Designing an antibody against a methyltransferase DNA binding domain

The surface our starting antibody covers is built around a helix that displays acidic side chains beside small nonpolar ones, with a proline-bearing loop and hydrophobic patches nearby. It belongs to a methylated-DNA-[protein]-cysteine S-methyltransferase DNA binding domain-containing protein from Microbacteriaceae. Every structure and binding outcome here is computed, not measured.

The target sequence is: MDEDFIEGVHAVVEGVPPGHVIAYSQVAALIGSRSARGVGRVMRYYGSALPWWRVVRSDGVVPAERAARAAAHYDAEGTPYTVTANGLRLGRAAFTD

The starting antibody Fv is: VH: EVQLQQSGPELVKPGASVKMSCKASGYSFLARHMHWVKQKPGQGLEWIGYINPAFDTTKYNEKFKGKATLTSDKSSSTAYMELSSLASEDSAVYYCARRGSGRRFDYWGQGTLVTVSA VL: NIMMTQSPSSLAVSAGEKVTMSCKSSQSLFSSLYKKNLLAWYQQKPGQSPKLLIYWASTRYSGVPDRFTGSGSGTDFTLTISSVQAEDLAVYYCHQSLSGYTFGGGTKLEIK

Here is the predicted structure of the unmutated complex.
């Protein structure tokens, strides 16, 4: 994976404000790329040391296996979310744009 | 090609403020943090802070909190640093530097000389 | 805060000689995020901006001559110039970016 792409993802994600989230596609757009899947790959390999809970799908869905850990961060930061049968979901109020 | 073009030298009086610029070209300005570094004459390099222009968020070396203010203008791809309450110890060359992979500074501006003189 | 200590503070050598300079950090610079040591070396020639030479402790930046070699890990790092050229007259700074951003005090290289 290209070093400049990885750096772009890290730089953008490190800057997402507490209480807000950004979509994978929005990260890609900020770095001049169309590769939301590439952003997902960077987050998988490197995301444990980044604020990974602030990067979500564009539909706001956080799957059950991550929901409890993500919710703890959202509660601490004041990020609004809704509990669902399959995890949780972030509404438009939580997105940076 | 990546270029960082800084504003020209400044001669200022103690107690005044100065705002310098760093115009970026050759890359996506929003995709990189912009850092600022101080170098007093004949001395080493000292990190001031950075701005993330995607969100206008900043981080400062504690020594420079209250002294330096970092901003950016997305439309002109320009980062700014304002230094307030200038004193003789603020006389230095100030560099902007782009953060690259591994949090290295891969491109540097040419520097802005600030001279504080009564 | 991570402290960075460089030695020697200055040295002078003849062209063609090998030079080694040391950089030590108060803490390990290994990043679990990058899986690398976040140690860089910068060259600053008189009257010029610093230039990146080495990143990740041992990776040469694009266009840097192969006479420049970075080595070390953890807390102990070395920059070696295998055959010093006249244009290598500069101050060399190490820099950590693991926690904050800290430069070493520099090593001034003079050519006799």

Antibody residues carry H: or L: for the heavy or light chain, numbered sequentially along each, and target residues have no prefix. At the outset, H:F55 rests on the loop around P17, heavy-chain arginines pair with E3, D4, E7 and E14, and CDR-L1 covers H10 and A49.

The first candidate combines H:H33D, L:L33K and L:Y34R, and predicted affinity increases. L:R34 stays against H10, trading the tyrosine's hydrogen bond for a salt bridge with E7. L:K33 keeps only A49 of the leucine's partners, and H:D33 gives up a hydrogen bond to the A11 backbone, while H:R99 now packs against A11. Added positive charge plausibly suits this acidic helix, though no replacement is tested alone. All three enter the running best.

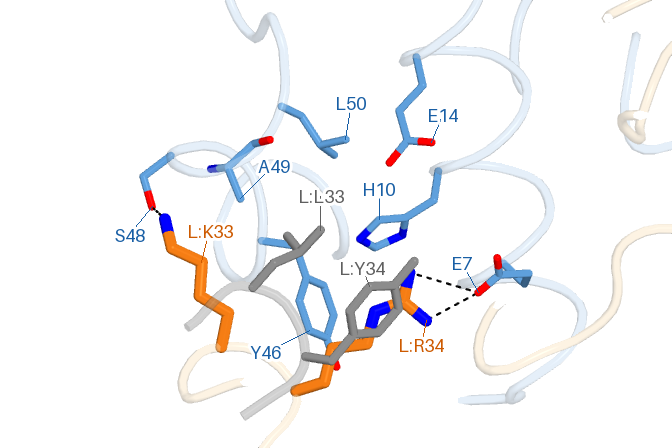
L:Y34R and L:L33K near E7, H10 and A49, with old side chains gray, new ones orange and target residues blue. Here and below, any dashes link polar atoms that lie close in one sampled model; a bond that most other predictions lack is treated as absent in the text.

With H:S28T and H:T57Y, the design is predicted to bind far worse. H:S28 hydrogen-bonds to the backbone of target L30, whereas threonine leans on I31 instead. Position H:57 only grazes G15 with either side chain, so the lost hydrogen bond is the likelier cause.

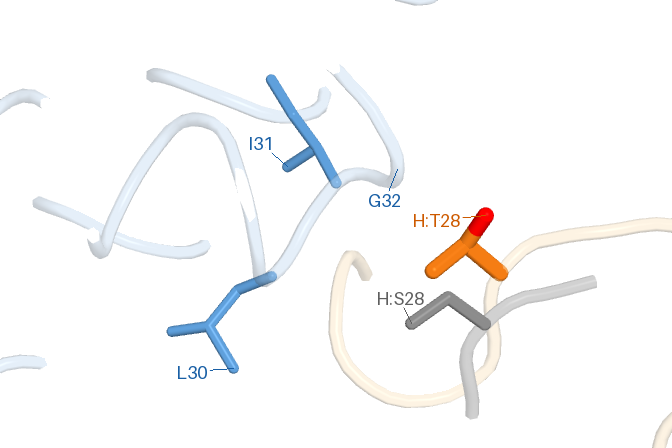
H:S28T beside target L30, I31 and G32.

Next come H:A31W, H:R99Y and H:R103N, a combination far inferior by the score. No reliable pose emerges, so we can reason only from the old contacts. H:A31 fits against I31, where tryptophan may be too large, and tyrosine cannot reproduce the salt bridges from H:R99 to E7 and E14.

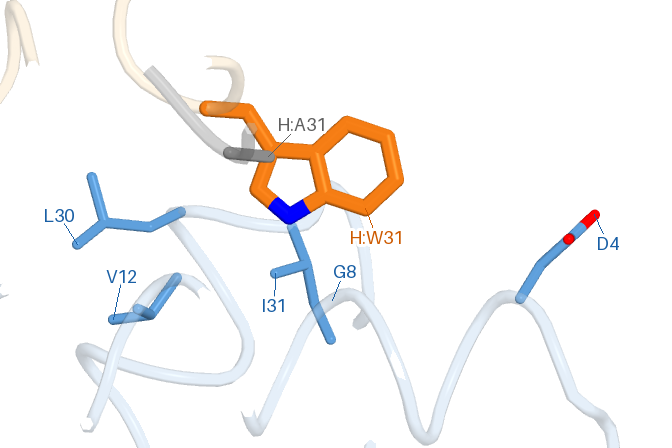
H:A31W overlaid on the earlier pose, near target V12, L30 and I31.

Pairing H:R32Y with H:T57Y gives a design predicted to bind better. H:R32 loses its hydrogen bond to the D4 backbone, and the tyrosine lies on A11, whose small side chain leaves room for a ring. H:Y57 reaches P17, where threonine only brushed G15. The pose shifts too: H:N52 moves its hydrogen bond from the backbone of A11 to that of G15, H:F55 exchanges V12 for H20, and H:A31 moves from I31 to target L30. Since H:T57Y also appears in a poor candidate, any benefit from it seems to depend on context. Both tyrosines join the running best.

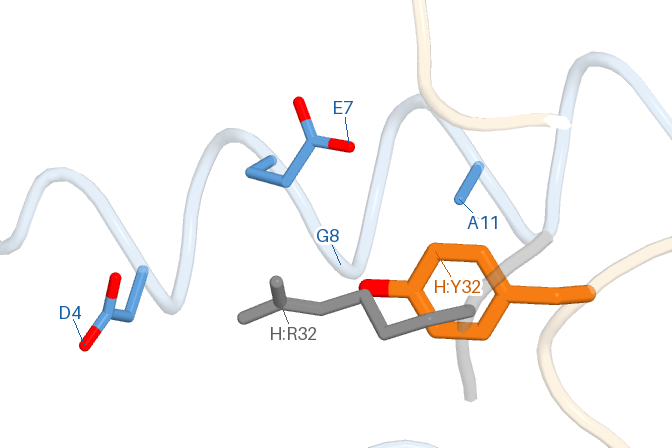
H:R32Y with D4, E7, G8 and A11.

When we introduce H:Y32F and H:G102L, predicted affinity decreases. Phenylalanine still covers A11, and the backbone at H:102 still hydrogen-bonds to E14, so the contacts do not explain the loss. The missing hydroxyl or reduced loop flexibility could contribute.

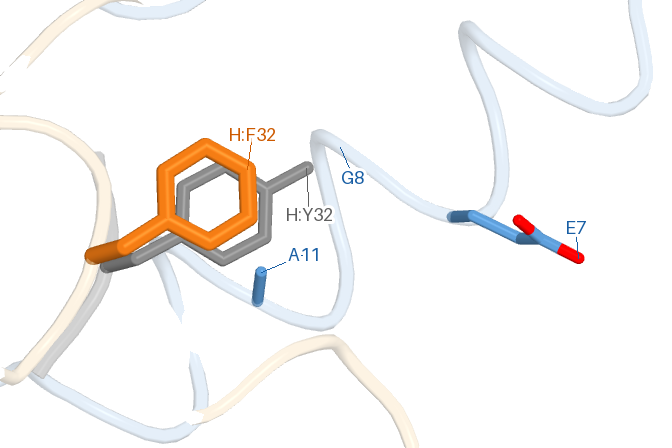
H:Y32F with E7, G8 and A11.

The replacements H:L30G and H:G100E leave predicted affinity about the same. Glycine gives up most of the contact with target L30, and the glutamate packs against E7 despite their like charges. Meanwhile H:D106 is no longer close to E7, so gains and losses may cancel. Neither replacement is kept.

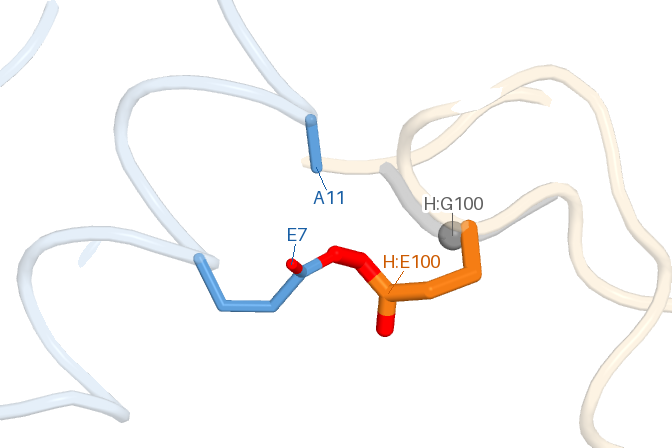
H:G100E near E7 and A11.

A candidate carrying H:L30W and H:R104Y is predicted to bind far worse, and its placement is uncertain. It removes the salt bridge between H:R104 and E7 and puts a bulky ring where leucine meets target L30. Either could be responsible.

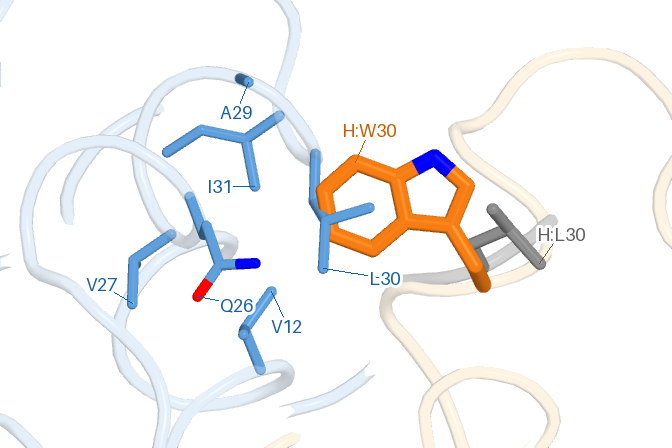
H:L30W overlaid on the earlier pose, near target A29, L30 and I31.

Now take H:N52L, H:Y57L and L:R34P, with which predicted affinity decreases sharply. The complex has no dependable arrangement. Leucine cannot supply the asparagine's hydrogen bond to the G15 backbone, the ring on P17 is gone, and proline may distort the loop where L:R34 now meets A49.

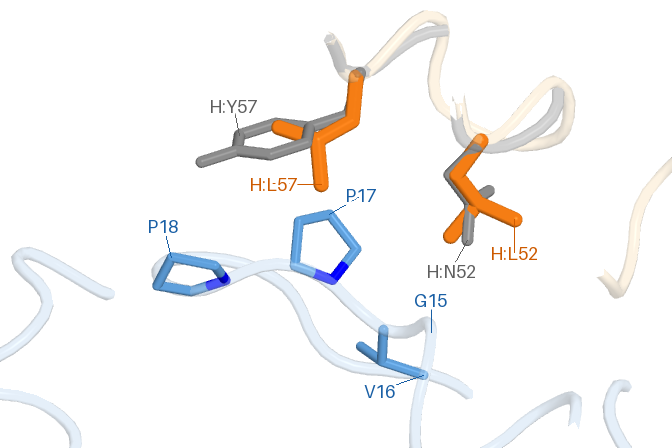
H:N52L and H:Y57L overlaid on the earlier pose, near G15 and P17.

The pair H:Y57S and H:G100L is inferior by the score. Serine still touches P17, and leucine adds packing against E7 that glycine hardly offers. Aromatic rings stack well on proline, so serine may be a poorer partner there, although the leucine could also constrain CDR-H3.

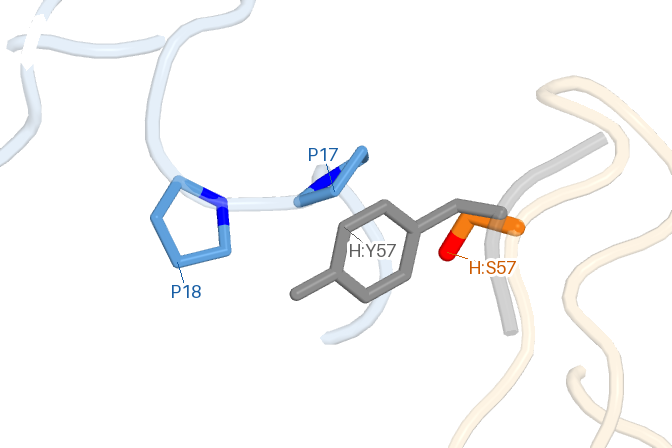
H:Y57S beside P17 and P18.

With H:L30T, H:D33H and H:N52V, predicted affinity decreases greatly, and no clear pose remains. H:D33 scarcely reaches G15, so restoring histidine sacrifices little direct contact. Valine, like leucine before it, cannot replace the hydrogen bond from H:N52 to G15. That is a plausible shared cause, though threonine may also cover target L30 less well.

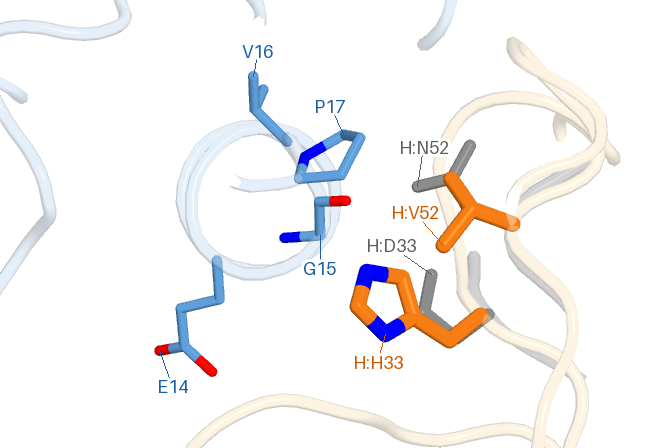
H:D33H and H:N52V overlaid on the earlier pose, near E14 and G15.

Combining H:A31L, H:R99Q and L:R34Y yields a design far inferior by the score, without a trustworthy pose. In the running best, H:R99 hydrogen-bonds to the A11 backbone, lies along E14 and forms a salt bridge with it. Glutamine is shorter and neutral, so it is unlikely to do all three. The other replacements may disturb packing on target L30 and A49.

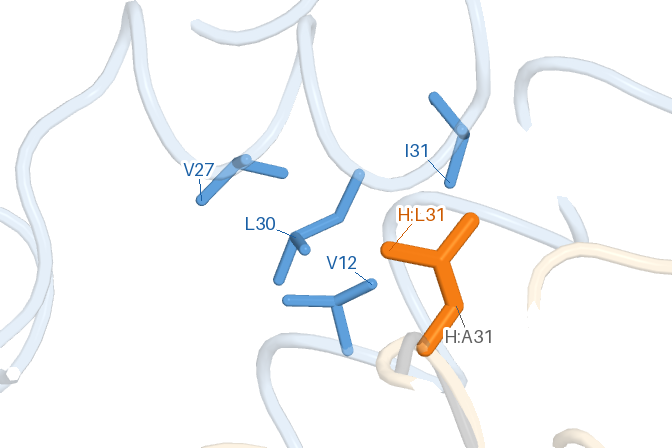
H:A31L overlaid on the earlier pose, near target L30 and I31.

The candidate with H:N52D, H:R103L and L:K33Q is predicted to bind much worse and cannot be placed reliably. H:R103 and L:K33 make only glancing contacts, but all three replacements make the antibody more negative against an acidic surface. Aspartate also lacks the amide that lets H:N52 donate a hydrogen bond to a backbone carbonyl.

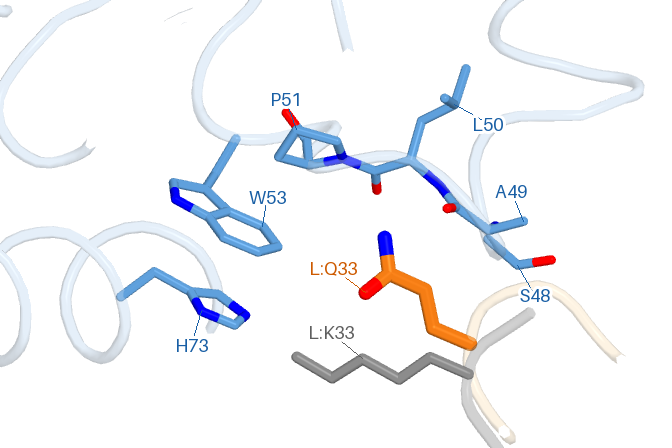
L:K33Q overlaid on the earlier pose, near S48, A49, W53 and H73.

Under H:F55T and L:K33S, predicted affinity decreases steeply, leaving the pose unresolved. H:F55 nestles among V16, P17, H20, I22 and T96, a largely nonpolar site that threonine is probably too small to fill. L:K33 merely skims the area around A49, which makes the lost ring the stronger suspect.

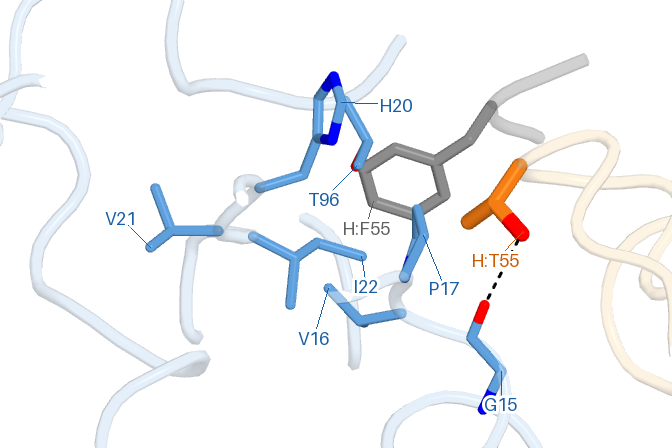
H:F55T among V16, P17, H20, I22 and T96.

We turn to H:L30I, H:R99H and H:D106H, which together are far inferior by the score. No convincing pose is found. Removing the aspartate near E7 ought to ease repulsion, but histidine at H:99 is short and mostly neutral, a poor substitute for the arginine that engages A11 and E14.

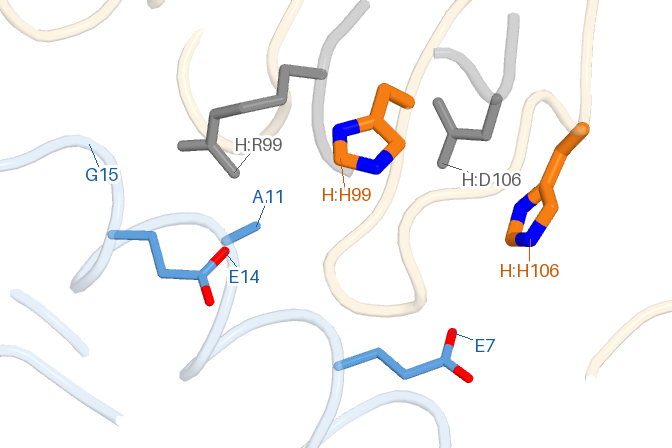
H:R99H and H:D106H with E7, A11 and E14.

The set H:L30M, H:G102H and L:R34F is predicted to bind worse. Histidine keeps the backbone hydrogen bond to E14 and adds packing on H10. However, methionine makes little contact with target L30, and phenylalanine leaves A49 and only brushes E14. These losses may outweigh the added contact, or the loop may prefer glycine.

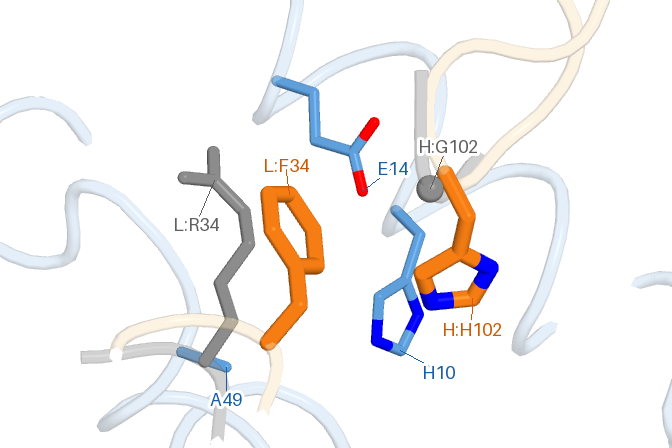
H:G102H and L:R34F with H10, E14 and A49.

After H:L30F and H:G102P, predicted affinity decreases by a wide margin. Proline has no backbone amide hydrogen, and the hydrogen bond to E14 disappears. So do the H:R99 salt bridge with E14 and the H:S101 backbone hydrogen bond to E7, suggesting a broader disturbance of CDR-H3. Phenylalanine hardly reaches target L30, and H:A31 loses its packing there too.

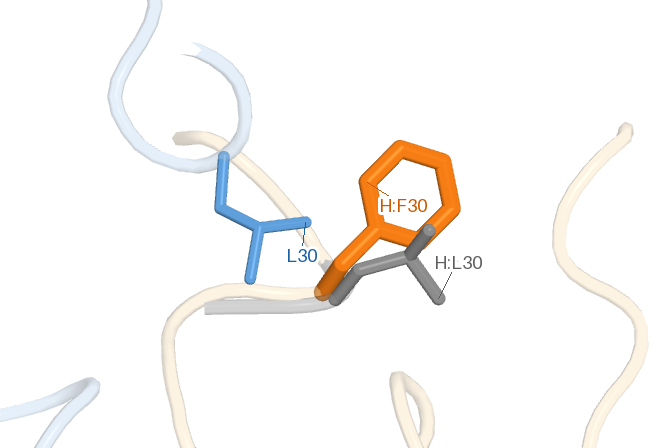
H:L30F beside target L30.

On the light chain, L:S31N, L:K33L and L:L38Y give a candidate far inferior by the score, with no settled pose. L:S31 and L:L38 have no lasting contact with the target, and L:K33 has only faint ones, so the contacts leave this unexplained. Altered loop shape or lost charge is possible.

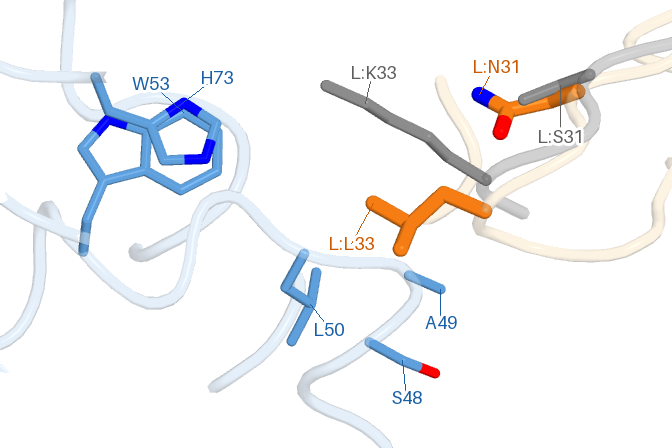
L:K33L and L:S31N overlaid on the earlier pose, near S48, A49 and W53.

With H:D33N, H:F55S and H:R99Q, the design is predicted to bind far worse, and its position on the target is unclear. It removes both the ring beside P17 and the arginine paired with E14. Those losses probably matter more than the change at H:D33, which only grazes G15.

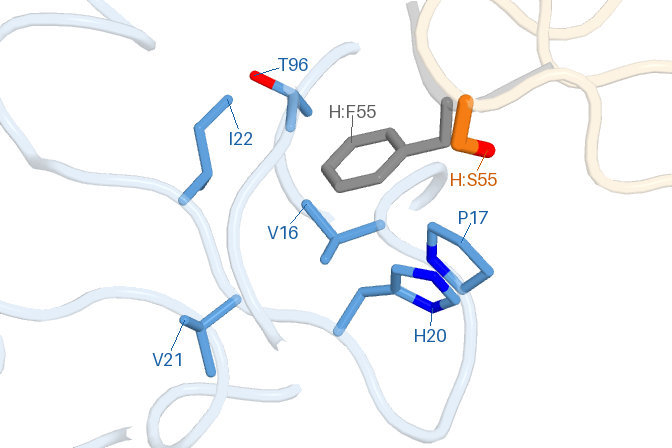
H:F55S overlaid on the earlier pose, near V16, P17, H20 and I22.

The best design overall is the fourth candidate, carrying H:R32Y, H:H33D, H:T57Y, L:L33K and L:Y34R. It is predicted to bind far better than the start, and its interface is modelled with confidence.

Its sequence is: VH: EVQLQQSGPELVKPGASVKMSCKASGYSFLAYDMHWVKQKPGQGLEWIGYINPAFDYTKYNEKFKGKATLTSDKSSSTAYMELSSLASEDSAVYYCARRGSGRRFDYWGQGTLVTVSA VL: NIMMTQSPSSLAVSAGEKVTMSCKSSQSLFSSKRKKNLLAWYQQKPGQSPKLLIYWASTRYSGVPDRFTGSGSGTDFTLTISSVQAEDLAVYYCHQSLSGYTFGGGTKLEIK

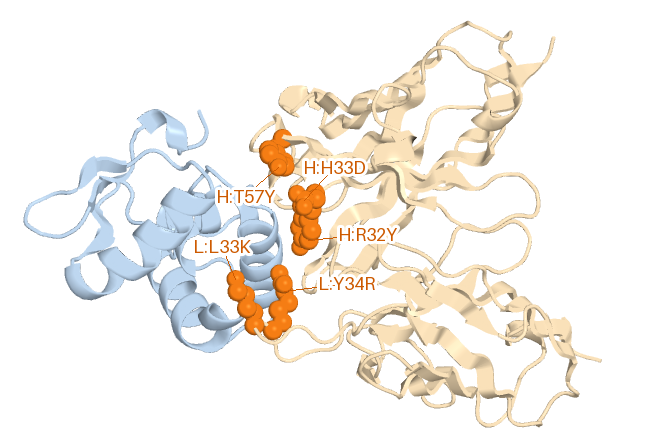
The final complex, with the target pale blue, the antibody pale orange and side chains that differ from the start as orange spheres.

So what does this target want? Because the replacements come in groups, our reading of each position is an inference. The predictions favor aromatic rings on the nonpolar patches: H:F55 among V16, P17, H20 and I22, H:Y57 on P17, and H:Y32 on A11. Along the acidic helix they favor arginines, H:R99 for E14 and H:R104 for E7, with H:S101 and H:G102 adding hydrogen bonds through their backbones. They also favor small polar side chains that reach the target backbone, H:N52 at G15 and H:S28 at target L30, along with a compact H:A31 and basic residues at L:33 and L:34.

The predictions argue against shrinking H:F55, neutralizing H:R99, removing the amide of H:N52, putting proline at H:102 or placing large rings at H:30 and H:31. Extra packing from H:100 or H:102 brings no predicted gain in the combinations tried.